Target: phage tail fibre protein N-terminal domain-containing protein, from Hartmannibacter diazotrophicus.

Target sequence: MTAAALQMTITTAGLAAVIAAQGDGLQATITEIAVGKGIASAGGFVGYEPAETATALVSETARVPLISGQVLADEGFRVQAQVPATEDVYTIREIGVFLSDGTLLAVWSDPTRLVAATSPLADINFAVDLHLEALPLDALAITVLEPDIPDLTAVLAELLAAATRNHIANIDLDQRCRAAGI

Starting binder sequence: DRREYNAAYFSIKPDPNMTKEELEEKEKEFKELAEEIIKLYEEDGIPVEVEVEVVKNENGGYYFILHILI

Structure prediction before any mutation:
Amino acid sequence: MTAAALQMTITTAGLAAVIAAQGDGLQATITEIAVGKGIASAGGFVGYEPAETATALVSETARVPLISGQVLADEGFRVQAQVPATEDVYTIREIGVFLSDGTLLAVWSDPTRLVAATSPLADINFAVDLHLEALPLDALAITVLEPDIPDLTAVLAELLAAATRNHIANIDLDQRCRAAGI
Amino acid sequence: DRREYNAAYFSIKPDPNMTKEELEEKEKEFKELAEEIIKLYEEDGIPVEVEVEVVKNENGGYYFILHILI
Repeated sequence: MTAAALQMTITTAGLAAVIAAQGDGLQATITEIAVGKGIASAGGFVGYEPAETATALVSETARVPLISGQVLADEGFRVQAQVPATEDVYTIREIGVFLSDGTLLAVWSDPTRLVAATSPLADINFAVDLHLEALPLDALAITVLEPDIPDLTAVLAELLAAATRNHIANIDLDQRCRAAGI
Repeated sequence: DRREYNAAYFSIKPDPNMTKEELEEKEKEFKELAEEIIKLYEEDGIPVEVEVEVVKNENGGYYFILHILI
């Protein structure tokens, strides 16, 4: 029911790596998320439709550890990442999720959308969903590094509550942050 | 009318010992960032609104959060 997370495309290489781990009685481990600029074009960069055959981002600019991960009720993972504030300002038009062996498990990009941009003033946080229709959840593991990252639990709870209210019968959208200081 | 939260948001963790003047200055910086973000998305043809939120941390202090609403 959450509308806040990006929906990833699972790669053939990532699927093969998970299946191979399952066959050996092991797990494939998600360890990193990467961001990138997308495809260079005249005057800038553009997003694209990801190919399942992708093995890398087109213009990777940063790779960061996961700051959280959770199992979704309906056969998937939600993972979150934080790209720190940086003087190297760019738009984020592609995201990659990587396994510990370096395999690109999943990729997101979209020619009609922008995720966000980096900023010298603030960190950028985002969540992606991996829907694993063909993969058993017990064949995947998530490693979350314990970096010095802010606890955003209240923000995530508010986002979930807003999404839930939007889907219940009476359309009463209250996105204003009225509960500031709860 | 409905706008949904984007999957991405900006955050700054302020010092819990910030003075009132420091908090006001940080809020001003966040409002300036919001204007930059709106312009950036408009350049891609994506109209957005940006909302500043102050969230109380369980460990003390406050977070300034900039939500992007599409």

Every structure and outcome below is computed by a structure prediction model, and none has been checked by experiment.

## I12L

Problem: The binder's residue 12 sits in its first strand. The mutation I12L keeps the side chain greasy and the same size, but moves the branch point. Does the shape matter?

Solution: The variant comes out behind in the prediction, so the starting design stays the incumbent. There, I12 packs against the target's L121 and A122. The model does not settle on a placement for L12, so its contacts cannot be read. Since size and polarity barely change, side-chain shape is the likely issue.

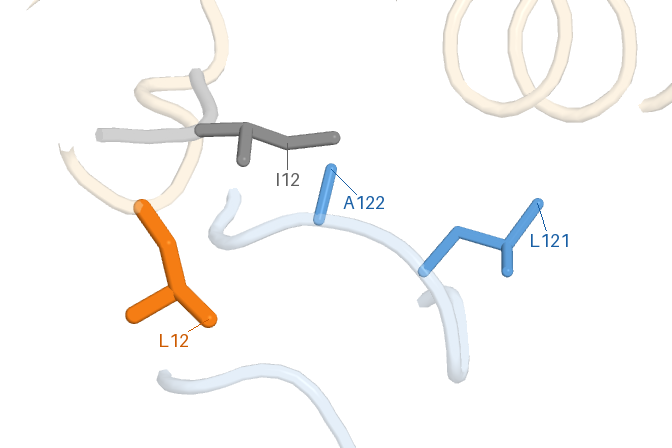
I12L on the binder, with the old side chain in gray, the new one in orange, and the target's L121 and A122 in blue. Each close-up shows one of several predicted models, with close polar atoms joined by dashes; the text goes by what most predictions agree on, which may be fewer bonds.

## R3Y, E4A and Y63E

Problem: Three mutations arrive together: R3Y and E4A in the binder's leading loop, and Y63E in its third strand. What happens when two charges leave one end and a new one enters the strand?

Solution: Predicted affinity is far lower, and the incumbent stands. R3 and E4 have no steady contact with the target, whereas Y63 packs on the target's P150 and L152. A charged E63 would suit those greasy neighbors poorly, which may contribute. The new placements are uncertain, though, and the three effects cannot be separated.

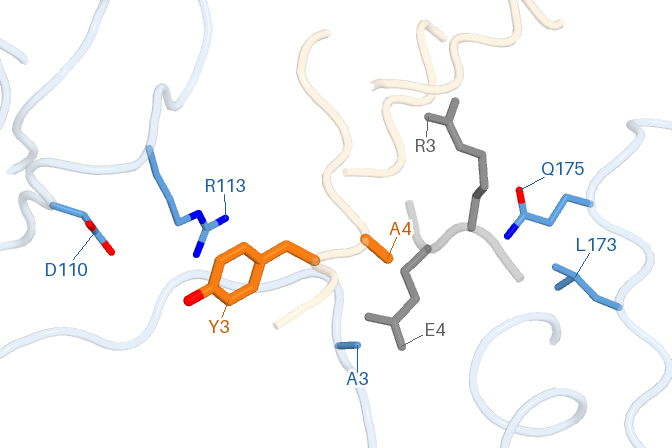
R3Y and E4A on the binder, near the target's A3, D110, R113, L173 and Q175.

## L40F

Problem: L40 lies on the binder's first helix. L40F swaps a mid-sized greasy side chain for a larger aromatic one. Is there room?

Solution: The calculation disfavors it, and the incumbent is unchanged. L40 only grazes the target's T91, L114 and A117. More surface could in principle have helped, but the model gives no reliable placement for F40. Excess bulk is a reasonable guess, not something the contacts show.

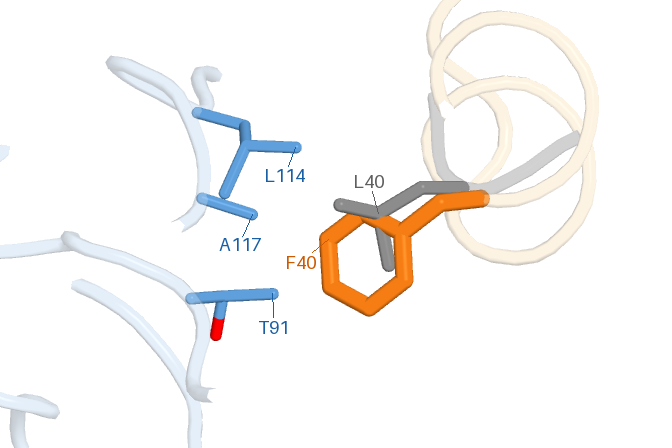
L40F on the binder, facing the target's T91, L114 and A117.

## A8V

Problem: A8 is in the binder's first strand. A8V adds a little greasy bulk to a very small side chain. Is the extra size welcome?

Solution: This variant is predicted to impair binding, so A8 stays in the incumbent. The alanine packs on the target's V115. V8 has no dependable modelled position, so a clash cannot be confirmed, but a tight fit that favors a small residue would be consistent with the result.

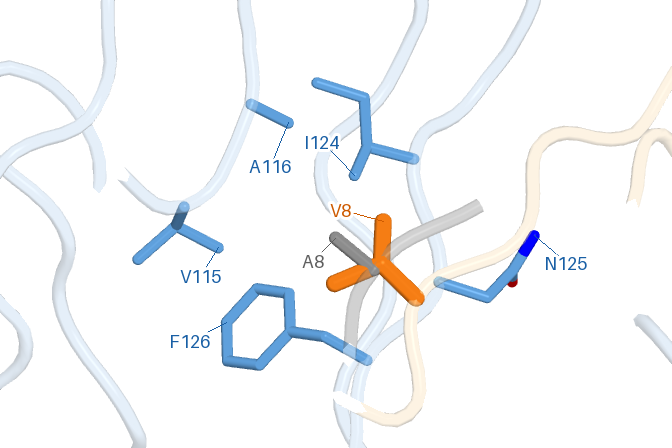
A8V on the binder, near the target's V115, A116, I124, N125 and F126.

## Y9S

Problem: Y9 also belongs to the first strand. Y9S replaces a large aromatic side chain with a small polar one. How much does the ring contribute?

Solution: Computed binding stays about level, and the incumbent is kept. Y9 packs on the target's N125 and L152, while its backbone hydrogen bonds to N125. S9 loses the packing and one of those backbone bonds. Nearby, the binder's F10 gains A116 but loses S119, and F30 loses A122. These contacts do not explain why the loss costs so little.

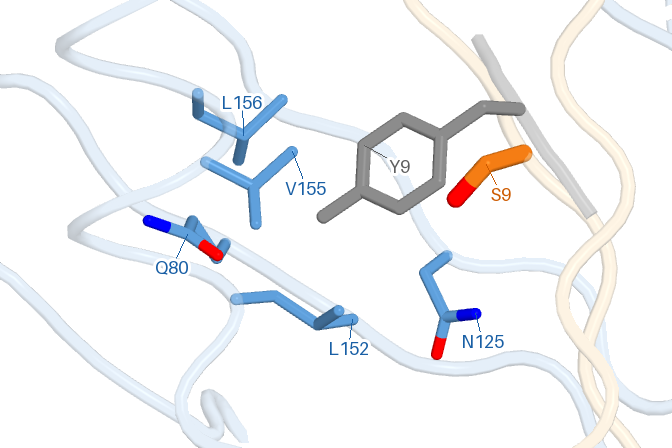
Y9S on the binder, with the target's Q80, N125, L152, V155 and L156.

## E24Q, K31R and I46Q

Problem: Next come E24Q and K31R on the first helix, plus I46Q in the loop after it. Two mutations adjust polar residues, and the third turns a greasy one polar. What does the set do?

Solution: The variant comes out far ahead in the prediction and becomes the incumbent. Residues 24 and 31 lack steady target contact before and after. I46 packs on the target's R113 and L114; Q46 keeps both and adds a hydrogen bond to the backbone of L114. A polar side chain that can also pack is a plausible source of the gain, but the pose shifts too, and no variant isolates one mutation's share.

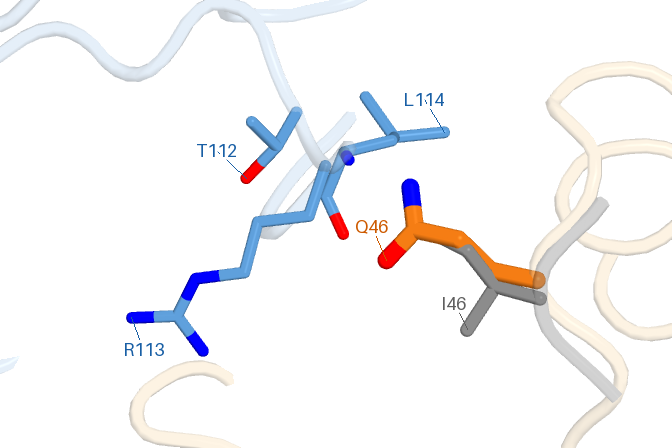
I46Q on the binder, beside the target's T112, R113 and L114.

## E4N

Problem: E4N returns to the leading loop, on the new incumbent, and trades a negative charge for a neutral amide. Can a residue at the edge matter?

Solution: Yes, in the model: predicted affinity is lower, and E4 stays. Yet neither E4 nor N4 makes steady contact with the target. The one recorded loss is remote, where the binder's E53 no longer packs on the target's L159. The contacts leave the result largely unexplained.

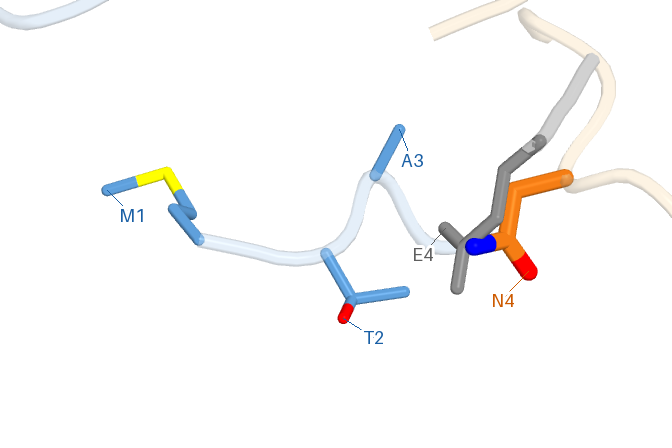
E4N on the binder, near the target's M1, T2 and A3.

## Q46E

Problem: Q46E changes the loop residue's amide to a carboxylate, almost the same size but negatively charged. With the target's positive R113 nearby, does charge help?

Solution: Computed binding goes down sharply, and the incumbent keeps Q46. The glutamine's packing on R113 and L114 disappears, as does its hydrogen bond to the backbone of L114; E46 merely grazes T112. The binder's A8 and Y63 lose contacts as the pose shifts. The likely reason is that a full charge is harder to shelter here than a neutral amide.

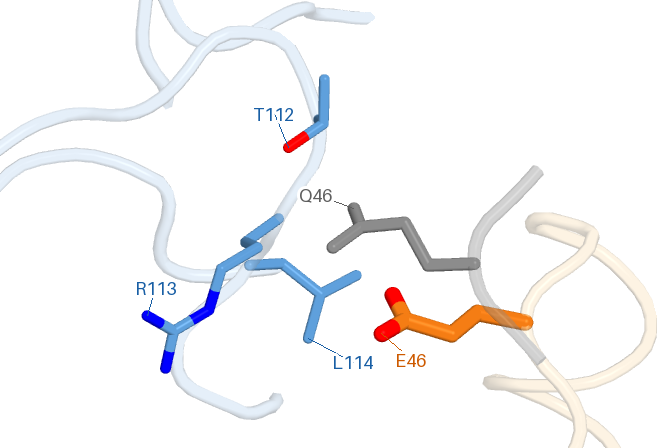
Q46E on the binder, beside the target's T112, R113 and L114.

## Y63W

Problem: Y63W acts on the third strand, exchanging one aromatic side chain for a larger one. Can this spot use more surface?

Solution: The calculation favors it, and the variant becomes the incumbent. Y63 packs on the target's P150 and L152; W63 holds L152 and reaches V155 instead of P150. The binder's K13 loses its packing on D148, evidently at no net cost. The broader, greasy ring system probably suits this patch.

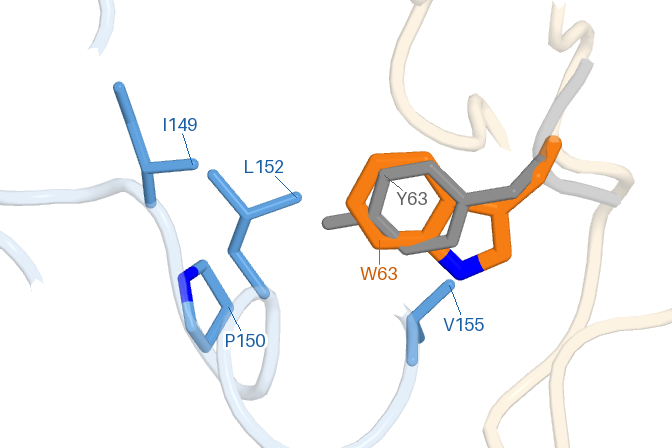
Y63W on the binder, with the target's I149, P150, L152 and V155.

## F10Y

Problem: F10 sits in the first strand. F10Y adds a single hydroxyl to the ring. Does a polar group pay its way here?

Solution: It neither helps nor hurts appreciably in the prediction, so F10 remains. The phenylalanine packs on the target's A117, S119, A122 and I124. Y10 keeps A122 and I124, gains A116, and hydrogen bonds to the backbone of A117. Against that, A8 loses A116 and I124, and Q46 loses R113. The new bond may simply offset the lost packing.

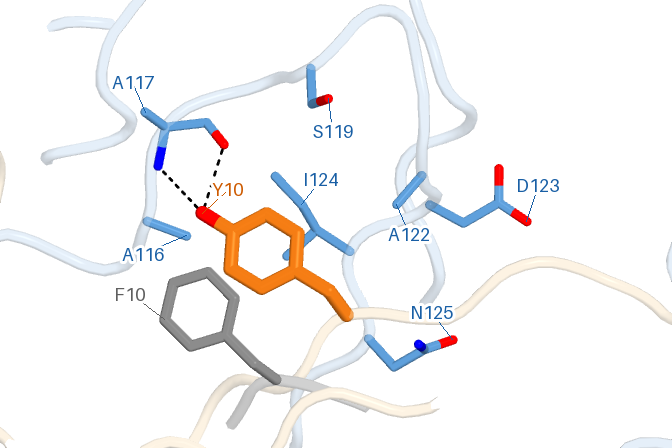
F10Y on the binder, among the target's A116, A117, S119, A122, D123, I124 and N125.

## D44V

Problem: D44 lies near the end of the first helix. D44V removes its negative charge and leaves a greasy side chain. Which does the target prefer?

Solution: The variant is predicted to impair binding, and the incumbent retains D44. The aspartate forms a salt bridge with the target's R93, hydrogen bonds to the backbone of L114, and packs on L114. V44 keeps only the packing. A neutral side chain cannot answer the charge on R93, which probably accounts for much of the drop.

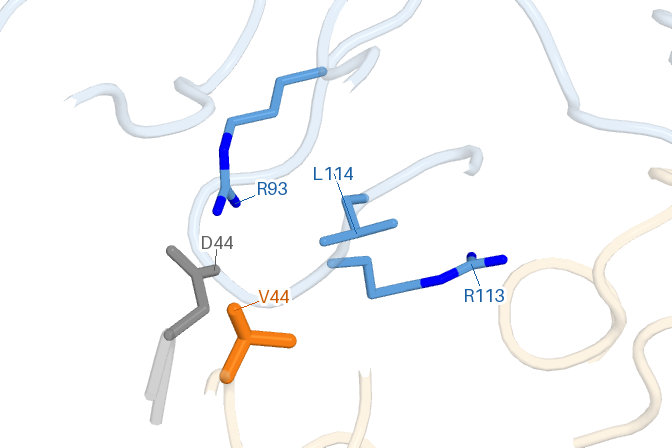
D44V on the binder, near the target's R93, R113 and L114.

## V55I

Problem: V55 is in the second strand. V55I makes a greasy side chain slightly larger. Does it find anything to hold?

Solution: The two designs are nearly tied by the calculation, and V55 stays. V55 barely brushes the target's L159, and I55 has no steady contact. Meanwhile, the binder's K13 gains a hydrogen bond to Q82 and a salt bridge with D123 in the shifted pose. Those gains bring no visible advantage, and the contacts do not say why.

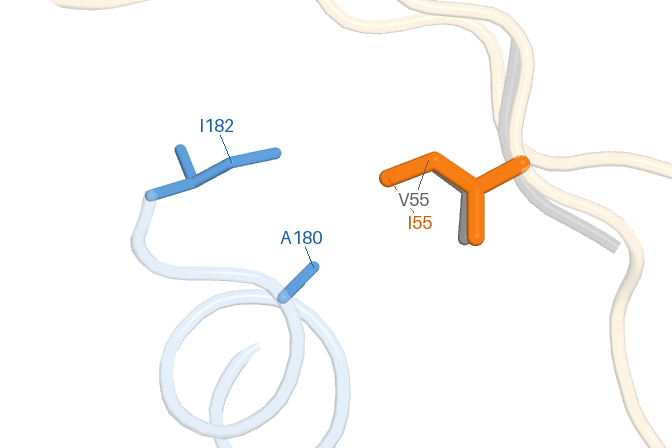
V55I on the binder, with the target's A180 and I182.

## K20I, E27A and Y62T

Problem: K20I and E27A fall on the first helix, Y62T on the third strand. All three reduce polarity, charge or size away from steady target contact. Are such positions free to change?

Solution: Not as a set: predicted affinity is much lower, and the incumbent holds. None of the three touches the target steadily before or after. The binder's Y5 gains packing on the target's A3, while L33 loses S119. That exchange hardly explains so large a drop, and the mutations cannot be told apart.

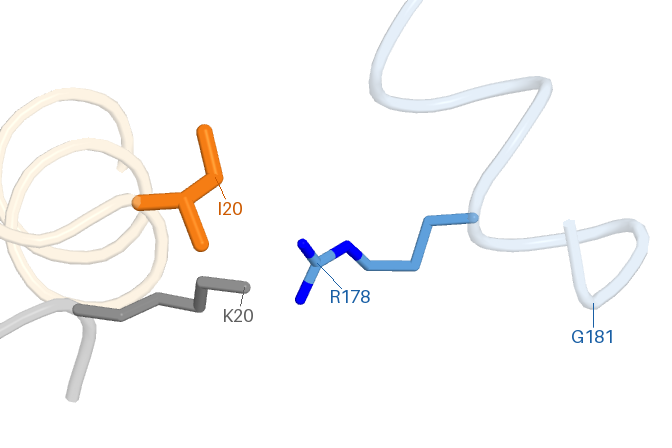
K20I on the binder, near the target's R178 and G181.

## Y9S, on the newer incumbent

Problem: Y9S returns, now in a binder that carries Q46 and W63. Does the same mutation behave the same way?

Solution: This time it comes out behind, so Y9 stays. The tyrosine packs on the target's N125 and L156. S9 keeps the backbone hydrogen bonds to N125 and adds one from its side chain, but loses the packing. A8 and F10 also lose contacts. The ring's greasy surface may matter more in this background than it did in the earlier one.

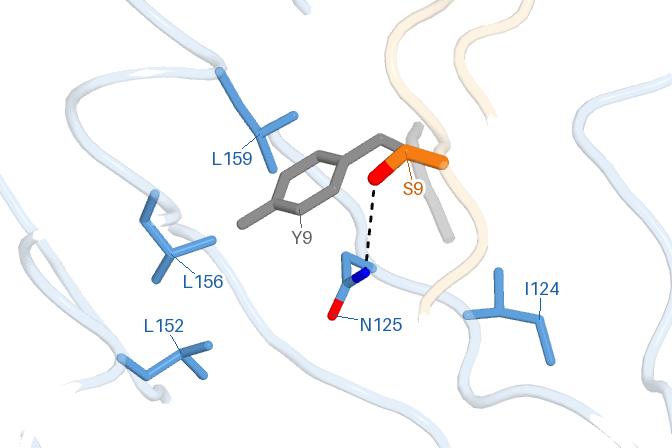
Y9S on the binder, with the target's I124, N125, L152, L156 and L159.

## N6L

Problem: N6 sits in the loop before the first strand. N6L swaps a polar amide for a greasy side chain of similar size. Is packing a fair trade?

Solution: Computed binding goes down, and N6 is retained. The asparagine hydrogen bonds to the backbone of the target's V115; L6 packs on V115 instead. Y9 and F30 gain contacts, while A7 and A8 lose some. Leucine cannot replace the side chain's hydrogen bond, a likely part of the cost.

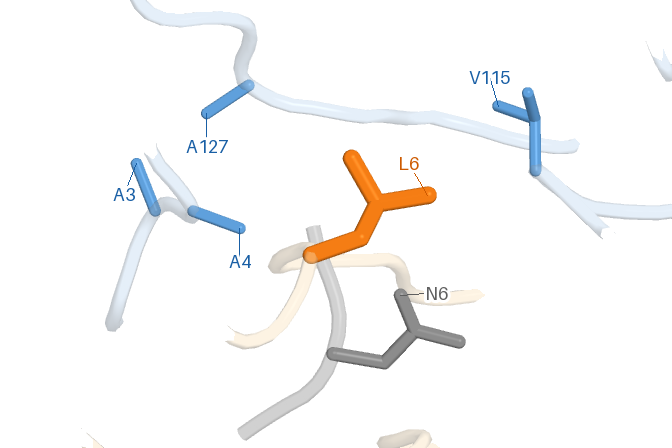
N6L on the binder, near the target's A3, A4, V115 and A127.

## A7K, A8G and E53K

Problem: A7K lengthens and charges a loop residue, A8G strips the neighboring strand residue to its minimum, and E53K reverses a charge on the second strand. How does the interface take all three?

Solution: Badly, in the model: the variant lands far behind, and the incumbent is unchanged. A7 packs on the target's A5 and L6, but K7 moves to V115, near the like-charged R113. A8 packs on A116 and I124; G8 only skims N125 and F126. K53 does gain packing on L159. Repulsion at R113 and lost surface at residue 8 are both plausible, but neither is isolated.

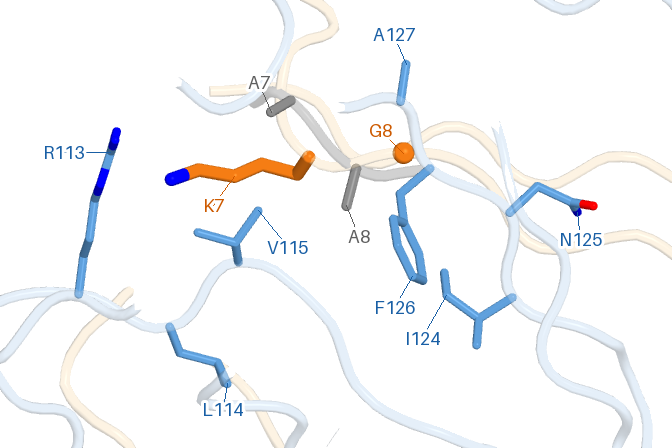
A7K and A8G on the binder, among the target's R113, L114, V115, I124, N125, F126 and A127.

## Y5N, Q46N and I65E

Problem: Y5N shrinks a loop aromatic, Q46N shortens the amide at residue 46, and I65E puts a charge in the third strand. What does the combination do?

Solution: It is strongly disfavored by the calculation, leaving the incumbent in place. Q46 packs on the target's R113 and L114 and bonds to the backbone of L114; N46 keeps R113 but bonds to the backbone of T112 instead. Y5 and I65 have only slight contacts to lose. The shorter amide's weaker reach is one possible cause among three.

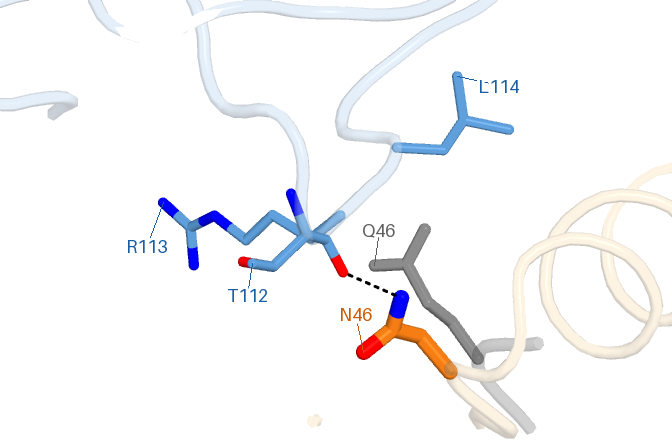
Q46N on the binder, beside the target's T112, R113 and L114.

## Y41F

Problem: Y41 is on the first helix. Y41F removes its hydroxyl and leaves the ring. Is that polar group worth keeping?

Solution: The mutation is predicted to improve binding, and the variant becomes the incumbent. Y41 packs on the target's L114 and hydrogen bonds to the backbone of V115. F41 gives up that bond and packs on both L114 and V115. In this greasy setting, a fully nonpolar ring seems the better match.

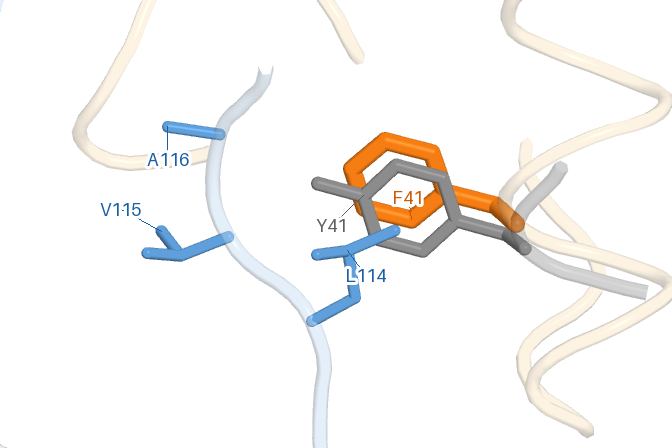
Y41F on the binder, near the target's L114, V115 and A116.

## What this target wants from a binder

The best design overall is the last incumbent, carrying E24Q, K31R, Y41F, I46Q and Y63W. It is predicted to bind far better than the start.

Final binder sequence: DRREYNAAYFSIKPDPNMTKEELQEKEKEFRELAEEIIKLFEEDGQPVEVEVEVVKNENGGYWFILHILI

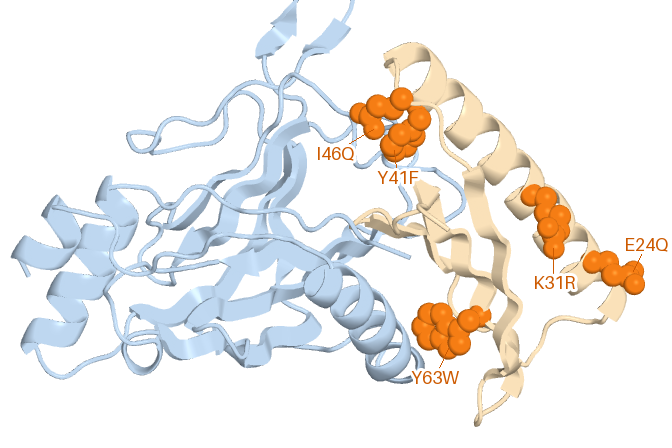
The whole final complex, with the target in pale blue, the binder in pale orange, and the side chains that differ from the start as orange spheres.

The predictions favor a first strand that runs along the target's D123 to N125, with a small alanine at 8 and isoleucine at 12. Residue 10 wants an aromatic ring, with or without a hydroxyl. Tyrosine at 9 is the safer choice, though its advantage over serine appears in only one of two backgrounds.

On the first helix, residue 40 favors leucine over phenylalanine, and 41 favors a nonpolar ring against L114 and V115. D44 should keep its negative charge for R93. In the loops, N6 and Q46 suit exposed target backbone at V115 and L114. Glutamine clearly beats glutamate at 46, but its edge over isoleucine or asparagine is seen only in combinations. On the third strand, residue 63 favors a broad aromatic, with tryptophan ahead of tyrosine.

What to avoid is a greasy side chain where a polar one is making a bond, as at 6 and 44, and extra bulk at 8 or 40. A negative charge at 46 is a poor choice even with R113 close by. A positive charge at 7 and negative ones at 63 or 65 are suspect, though tested only alongside other mutations. Finally, residues without steady target contact are not automatically free to change: E4N falls behind for reasons the contacts do not reveal.